Student: Which surface does this minibinder cover? The target is a DUF2007 domain-containing protein from an Acidobacteriota bacterium, and the binder has 64 residues.

Target sequence: MGRVEADALRDGELVYLAASLGEARQVEELLTGNGVDYVAQVEELGRTTLFGSPRHGAGFYVPAGQAQYCRSLLAGAGLGRVVTDEPEDRP

Starting binder: SNMSPEELRYELYELYPQAAELYQKVPEEKKKLAKELMNTVNDATMDTLEEAYRRATALLKKIQ

Here is the predicted structure of the unmutated complex.
Amino acid sequence: MGRVEADALRDGELVYLAASLGEARQVEELLTGNGVDYVAQVEELGRTTLFGSPRHGAGFYVPAGQAQYCRSLLAGAGLGRVVTDEPEDRP
Amino acid sequence: SNMSPEELRYELYELYPQAAELYQKVPEEKKKLAKELMNTVNDATMDTLEEAYRRATALLKKIQ
């Protein structure tokens, strides 16, 4: 369990956006320690300057069937960038 | 400039447990520096890796 290749996840779902190395390390430790396969990818976080230079962080993707579990796990650990996105388009 | 972002990230990841160990071992007057080293590593981002690495290594030299 742990960090896997991007194509190893069927429809991976984004659950966390880490802005710093310490934050990313905590997420990795929690997911690995709880037996969750994940993909970590570089993500744009927004712009850092008036002229819009992008900032980068780490996006964590988990199997969609584990996404709610992972969000609860990460939020319960006090991590502040859990992605709790919109309801699906399917009402 | 000699290290890729991936190498810098790896080096910073390796520095954190070293900093944490130093925090436990150093005399009280150096604990603030060791904590600053831990914070420097943790607060680094993909966009600040080189600066964070330079600062972290300078702090490490002050402690040792």

Tutor: The site spans a helix, the neighboring strands and nearby loops, mixing nonpolar side chains with charged and polar ones. All the structures and effects on binding we discuss are computed, and none is measured. Each trial is built on, and compared with, the best design so far, called the reference.

Student: Trial 1 makes D47E/L49I. What do the original residues touch?

Tutor: Binder Asp47 lies in a loop and Leu49 in helix 3, but the starting design cannot be placed reliably on the target, so their partners are unknown. Predicted affinity is lower. The variant's placement is also uncertain, leaving no contacts to explain why.

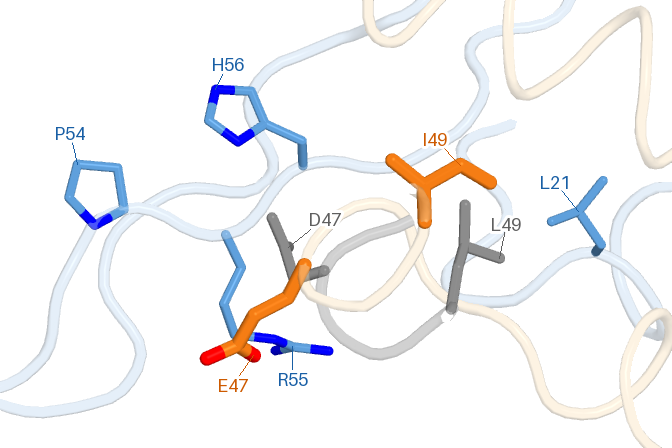
D47E/L49I near target Leu21, Pro54, Arg55 and His56, with old side chains gray, new ones orange and target residues blue. In every panel, a dashed line is a polar contact in that particular model; the description keeps to bonds found in a majority of the models.

Student: What about R9E/M46R in trial 2?

Tutor: Binder Arg9, in helix 1, and Met46, in the loop, have no dependable contacts yet. The pair is computed to be unfavorable. No clear binding mode emerges, and neither substitution can be singled out.

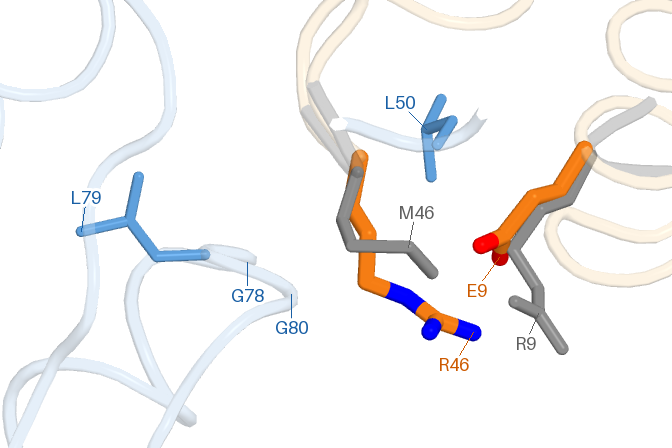
R9E/M46R near target Leu50, Gly78, Leu79 and Gly80, with the old binder laid onto the new pose.

Student: Trial 3 is D43S.

Tutor: Binder Asp43 belongs to helix 2, again with unknown partners. Predicted affinity is about the same, and placement remains unsettled with serine. The starting design stays the reference.

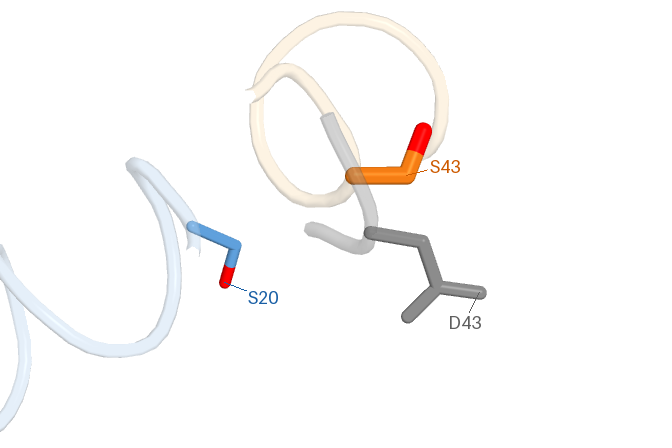
D43S beside target Ser20.

Student: And M46F in trial 4?

Tutor: This returns to binder Met46, still without assignable contacts. Predicted affinity is higher, and M46F is carried forward. The binder now has a defined position, with Phe46 against target Leu21, His56, Gly57 and Ala58. A rigid nonpolar ring may help seat the loop between the target's helix and strand.

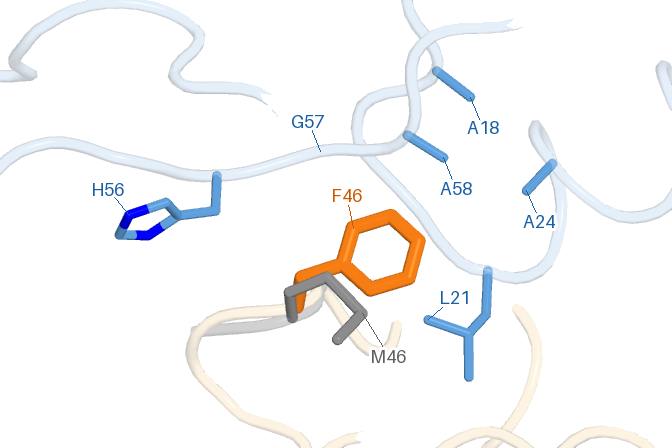
M46F among target Leu21, His56, Gly57 and Ala58.

Student: Trial 5 changes its neighbor, with D47Y.

Tutor: In the new reference, binder Asp47 rests against target Arg55 and hydrogen-bonds to the backbone and side chain of His56. The substitution is computed to be strongly unfavorable. The binder loses its defined position, perhaps because a bulky tyrosine cannot reproduce the hydrogen bonds of a short carboxylate.

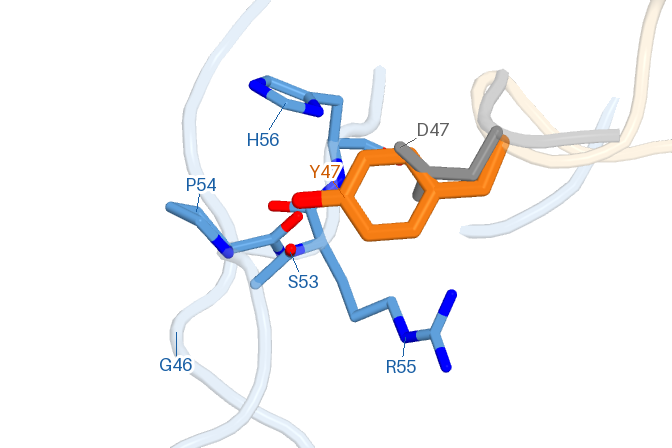
D47Y near target Pro54, Arg55 and His56, with the variant laid onto the earlier design's pose.

Student: What does N42H do in trial 6?

Tutor: Binder Asn42, in helix 2, touches target Gly22 and makes hydrogen bonds involving backbone atoms with Ser20 and Gly22. With histidine, predicted affinity is lower. No trustworthy arrangement remains, so I can only suggest that the ring fits poorly where the backbones come so close.

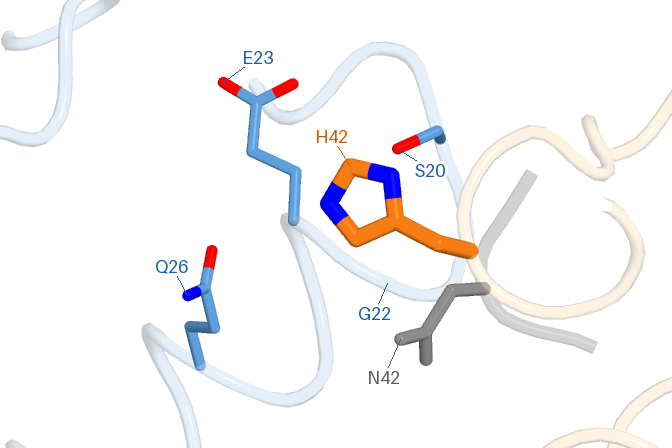
N42H near target Ser20, Gly22, Glu23 and Gln26.

Student: Trial 7 combines R9Y/Y13W.

Tutor: On helix 1, binder Arg9 sits near the likewise positive target Arg3, while binder Tyr13 contacts target Leu21 and Glu28. Predicted affinity is essentially unchanged, so neither is kept. Tyr9 meets target Leu21 and Ala24 and hydrogen-bonds to Glu28, and Trp13 lies against target Arg25 and Glu28. Binder Tyr10 and Phe46 also gain contacts, which shows that added contacts need not improve a prediction.

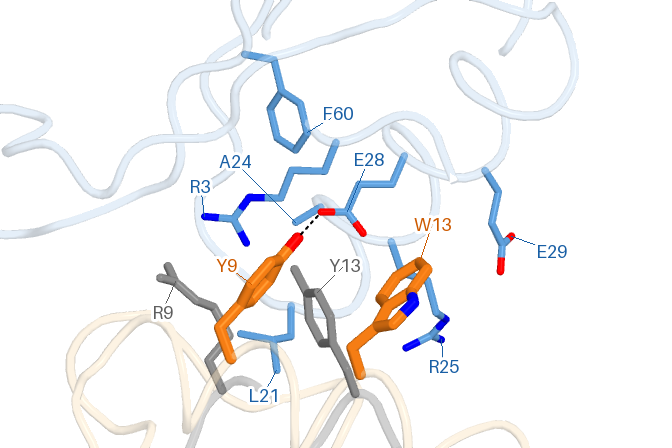
R9Y/Y13W with target Arg3, Leu21, Ala24, Arg25 and Glu28.

Student: How does N42T/D47I fare in trial 8?

Tutor: Binder Asn42 hydrogen-bonds with target Ser20 and Gly22, and binder Asp47 with target His56. Predicted affinity is much lower. The variant cannot be positioned with confidence. Isoleucine lacks aspartate's hydrogen-bonding group, a plausible cause, but threonine may contribute too.

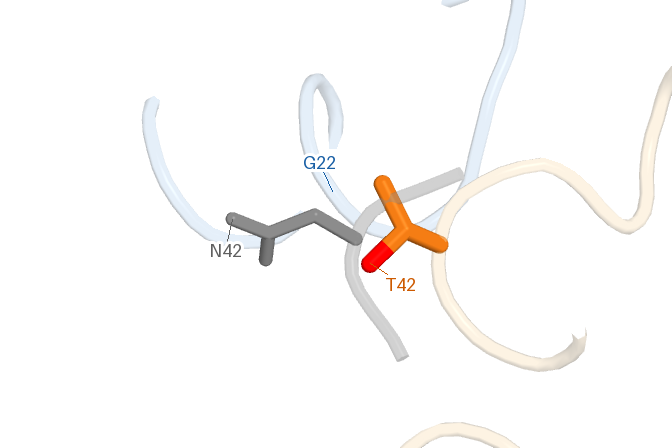
N42T beside target Gly22.

Student: Trial 9 is Y16I/P17K.

Tutor: Both are in helix 1, where binder Tyr16 leans on target Arg25 and binder Pro17 has no persistent partner. The pair is computed to be roughly neutral and is not kept. Ile16 still touches target Arg25, Lys17 finds no lasting contact, and binder Phe46 adds target Ala24. The ring at position 16 seems dispensable here.

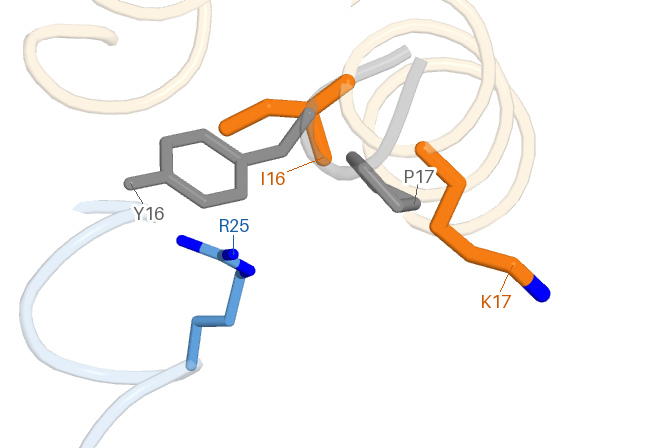
Y16I/P17K with target Arg25.

Student: What happens with F46K in trial 10?

Tutor: Binder Phe46 sits against target Leu21, His56, Gly57 and Ala58. Lysine is computed to be unfavorable. The binding mode becomes uncertain, probably because this patch suits a nonpolar group better than a charge.

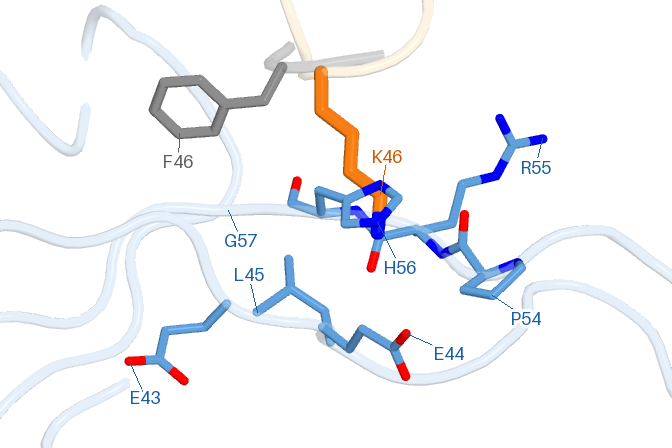
F46K near target Glu43, Arg55, His56 and Gly57, with the variant laid onto the earlier design's pose.

Student: And L49T in trial 11?

Tutor: Binder Leu49 makes a nonpolar contact with target Leu21. Predicted affinity is lower with threonine, and the placement is no longer reliable. A shorter, more polar side chain may cover that target leucine less well.

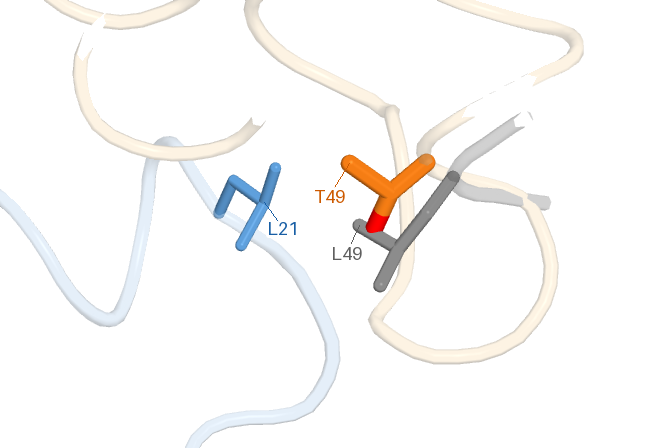
L49T beside target Leu21.

Student: Trial 12 pairs Y10R/Y13Q.

Tutor: Binder Tyr10, in helix 1, has no consistent partner, while Tyr13 lies against target Leu21 and Glu28. The pair is computed to be favorable, and both join the reference. Arg10 makes no lasting contact either, but Gln13 touches target Leu21 and hydrogen-bonds to its backbone and to target Arg25. Glutamine's amide can both donate and accept hydrogen bonds, which may suit this spot, though its effect is not isolated.

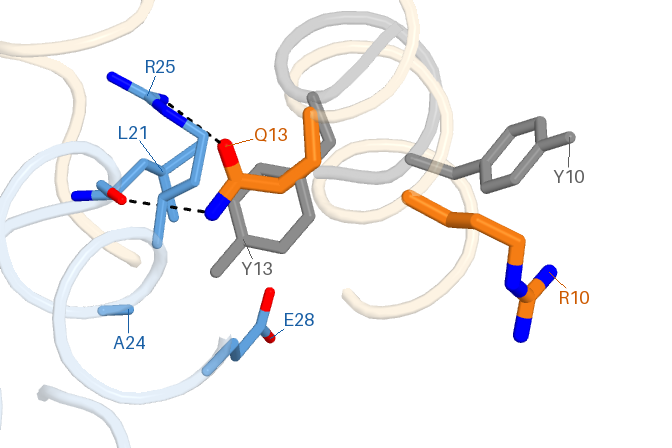
Y10R/Y13Q with target Leu21, Ala24, Arg25 and Glu28.

Student: What about A44V/D47P in trial 13?

Tutor: In the binder's loop, Ala44 touches target Leu21 and shares a backbone hydrogen bond with it, while Asp47 engages target Arg55 and His56. Predicted affinity is far lower. The binder has no clear position afterward. Proline removes the carboxylate and restricts the backbone, and valine adds bulk, so either could disturb the loop.

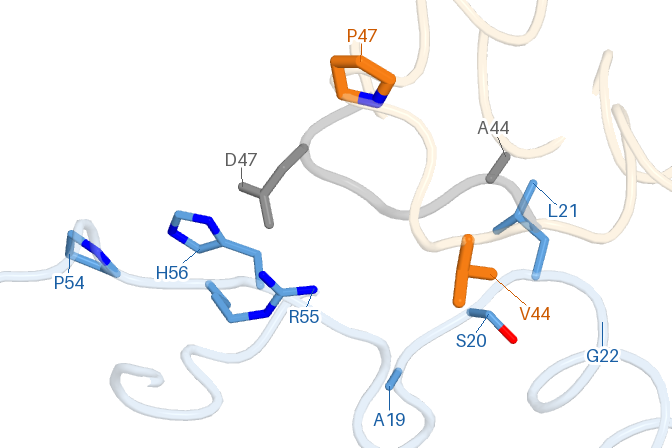
A44V/D47P near target Leu21, Arg55 and His56, with the variant laid onto the earlier design's pose.

Student: Trial 14 is E6W.

Tutor: Binder Glu6, early in helix 1, only grazes target Arg3 in this comparison. The substitution is computed to be unfavorable. Trp6 finds no stable partner, so it may give up a weak charge attraction for nothing in return.

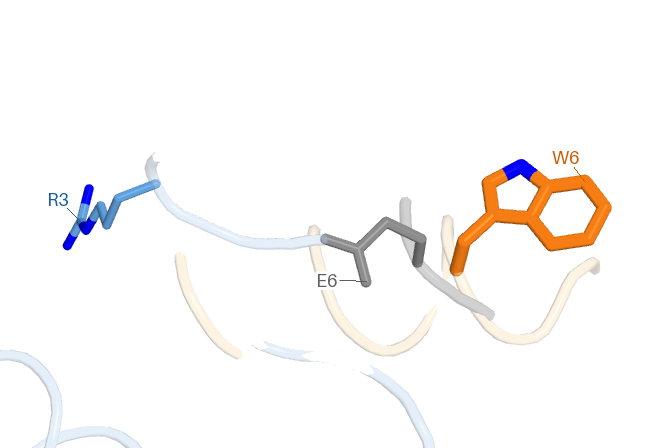
E6W near target Arg3.

Student: Trial 15 makes F46M, restoring the starting residue.

Tutor: Binder Phe46 now contacts target Val42, His56, Gly57 and Ala58. Predicted affinity is higher, so methionine returns to the reference. Met46 touches target His56 and Gly57, and these contacts do not explain the gain. Since trial 4 the binder has acquired Y10R/Y13Q, so the preference at position 46 apparently depends on the rest of the interface.

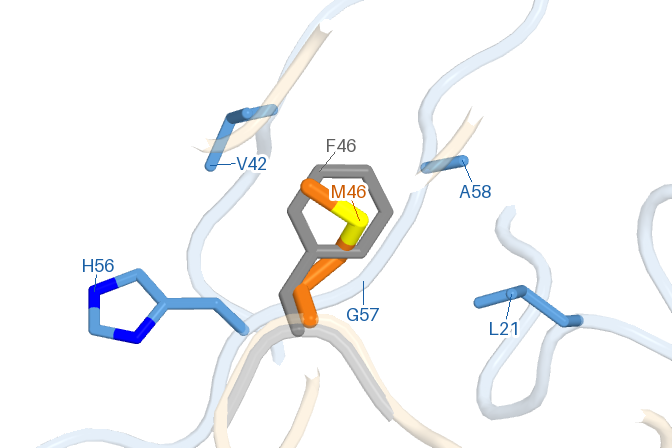
F46M among target Leu21, Val42, His56, Gly57 and Ala58.

Student: How about E6N/R9F in trial 16?

Tutor: In this reference, binder Glu6 forms a salt bridge with target Arg3. Binder Arg9 is near that same positive residue, touches target Leu21 and pairs with target Glu28. The combination is computed to be favorable and is kept. Asn6 meets target Gln41 and hydrogen-bonds to the backbone of Val42, while Phe9 nestles among target Leu21, Ala24, Ala40, Val42 and Ala58. Elsewhere, binder Pro5 reaches target Val42, binder Arg10 approaches target Arg3, and binder Asn42 loses its bond to target Ser20. Filling the nonpolar patch and bonding to the strand could both help.

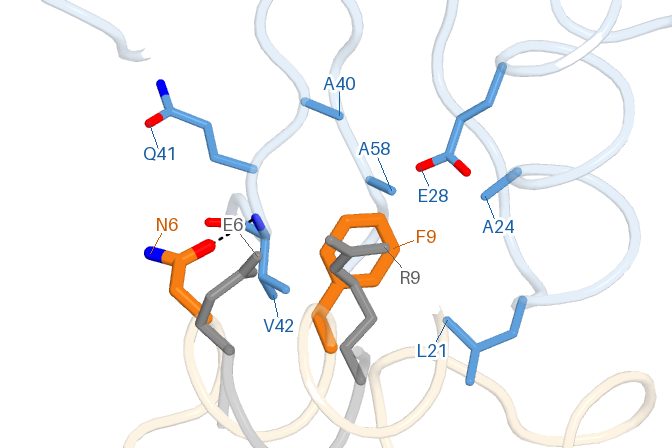
E6N/R9F with target Leu21, Ala24, Ala40, Gln41, Val42 and Ala58.

Student: Trial 17 introduces P17D/N42D.

Tutor: Binder Pro17 still lacks a regular partner, and Asn42 sits against target Gly22, their backbones hydrogen-bonded. Predicted affinity is higher, and both substitutions are carried forward. Asp42 keeps those contacts and adds a salt bridge to target Arg25, while Asp17 has no steady partner. Binder Gln13 and Tyr16 gain hydrogen bonds to target Arg3 and Arg25 respectively, though binder Ala44 and Leu49 loosen against target Leu21. Aspartate offers a complementary charge at asparagine's size, a likely benefit, but P17D may also matter.

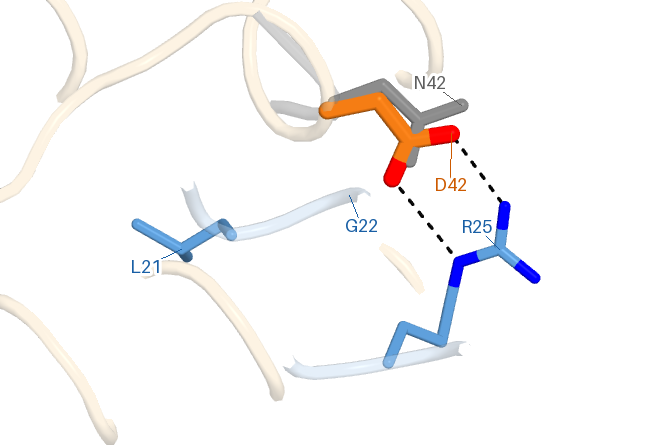
N42D with target Leu21, Gly22 and Arg25.

Student: What does Y16R/M46F do in trial 18?

Tutor: Binder Tyr16 touches and hydrogen-bonds to target Arg25. Binder Met46 now spans target Ser20, Leu21, Val42, His56, Gly57 and Ala58, with a backbone hydrogen bond to Ala19. Predicted affinity hardly moves, and the reference stands. Arg16 puts a like charge against target Arg25. Phe46 covers methionine's patch plus target Ala19 and Ala24, without the backbone bond. The effects may cancel, or both may be small.

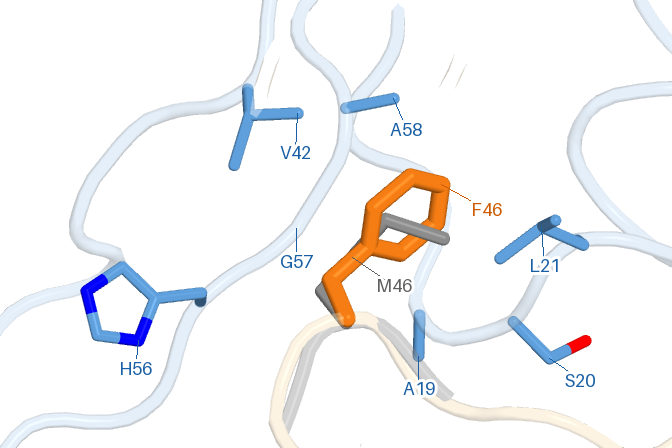
M46F among target Ala19, Ser20, Leu21, Val42 and His56.

Student: And L49Y in trial 19?

Tutor: Binder Leu49 now only brushes target Leu21 and Val42. Tyrosine is computed to be unfavorable. It contacts target Leu21, and binder Thr45 reaches target Ser20, but binder Met46 loses its bond to target Ala19 and its contact with Ser20. Binder Asn6 also parts from target Gln41. The larger ring may push its neighbors out of place.

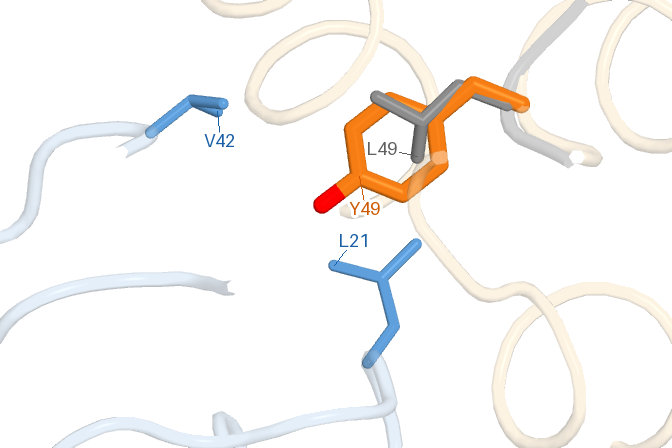
L49Y near target Leu21 and Val42.

Student: Which design is best overall?

Tutor: The one from trial 17, carrying E6N/R9F/Y10R/Y13Q/P17D/N42D. Its predicted affinity is far higher than the starting design's, and its interface is modelled with confidence.

Final binder: SNMSPNELFRELQELYDQAAELYQKVPEEKKKLAKELMNTVDDATMDTLEEAYRRATALLKKIQ

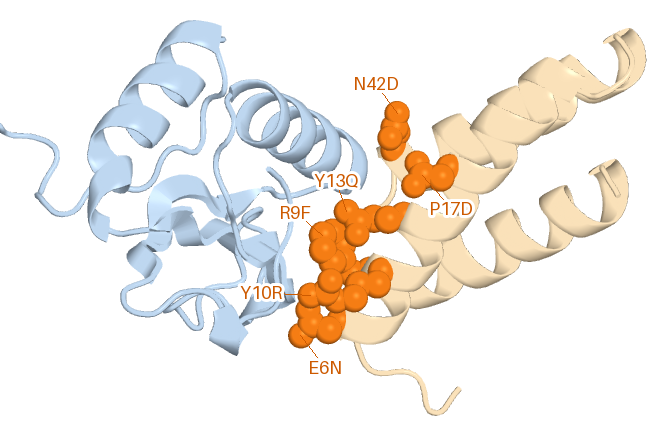
The whole final complex, with the target pale blue, the binder pale orange and side chains that differ from the start as orange spheres.

Student: So what does this target want from a binder?

Tutor: The predictions favor a nonpolar center, with binder Phe9 and Met46 covering target Leu21, Val42 and Ala58. Phenylalanine can also serve at position 46, depending on context, and binder Leu12 and Val41 add cover over target Leu21.

Around that center, they favor compact polar side chains: binder Asn6 at the backbone of target Val42, Gln13 bonding to target Arg3 and Glu28, Asp42 paired with target Arg25, and Asp47 at target His56. The choices at binder positions 6, 9, 13 and 42 all come from paired substitutions, so their individual worth is inferred. Binder positions 42, 44 and 46 also make backbone hydrogen bonds to target Gly22, Leu21 and Ala19 respectively.

On the binder, the predictions argue against replacing Asp47, placing a positive charge at 46, histidine at 42 or tryptophan at 6, and exchanging Leu49 for threonine or tyrosine.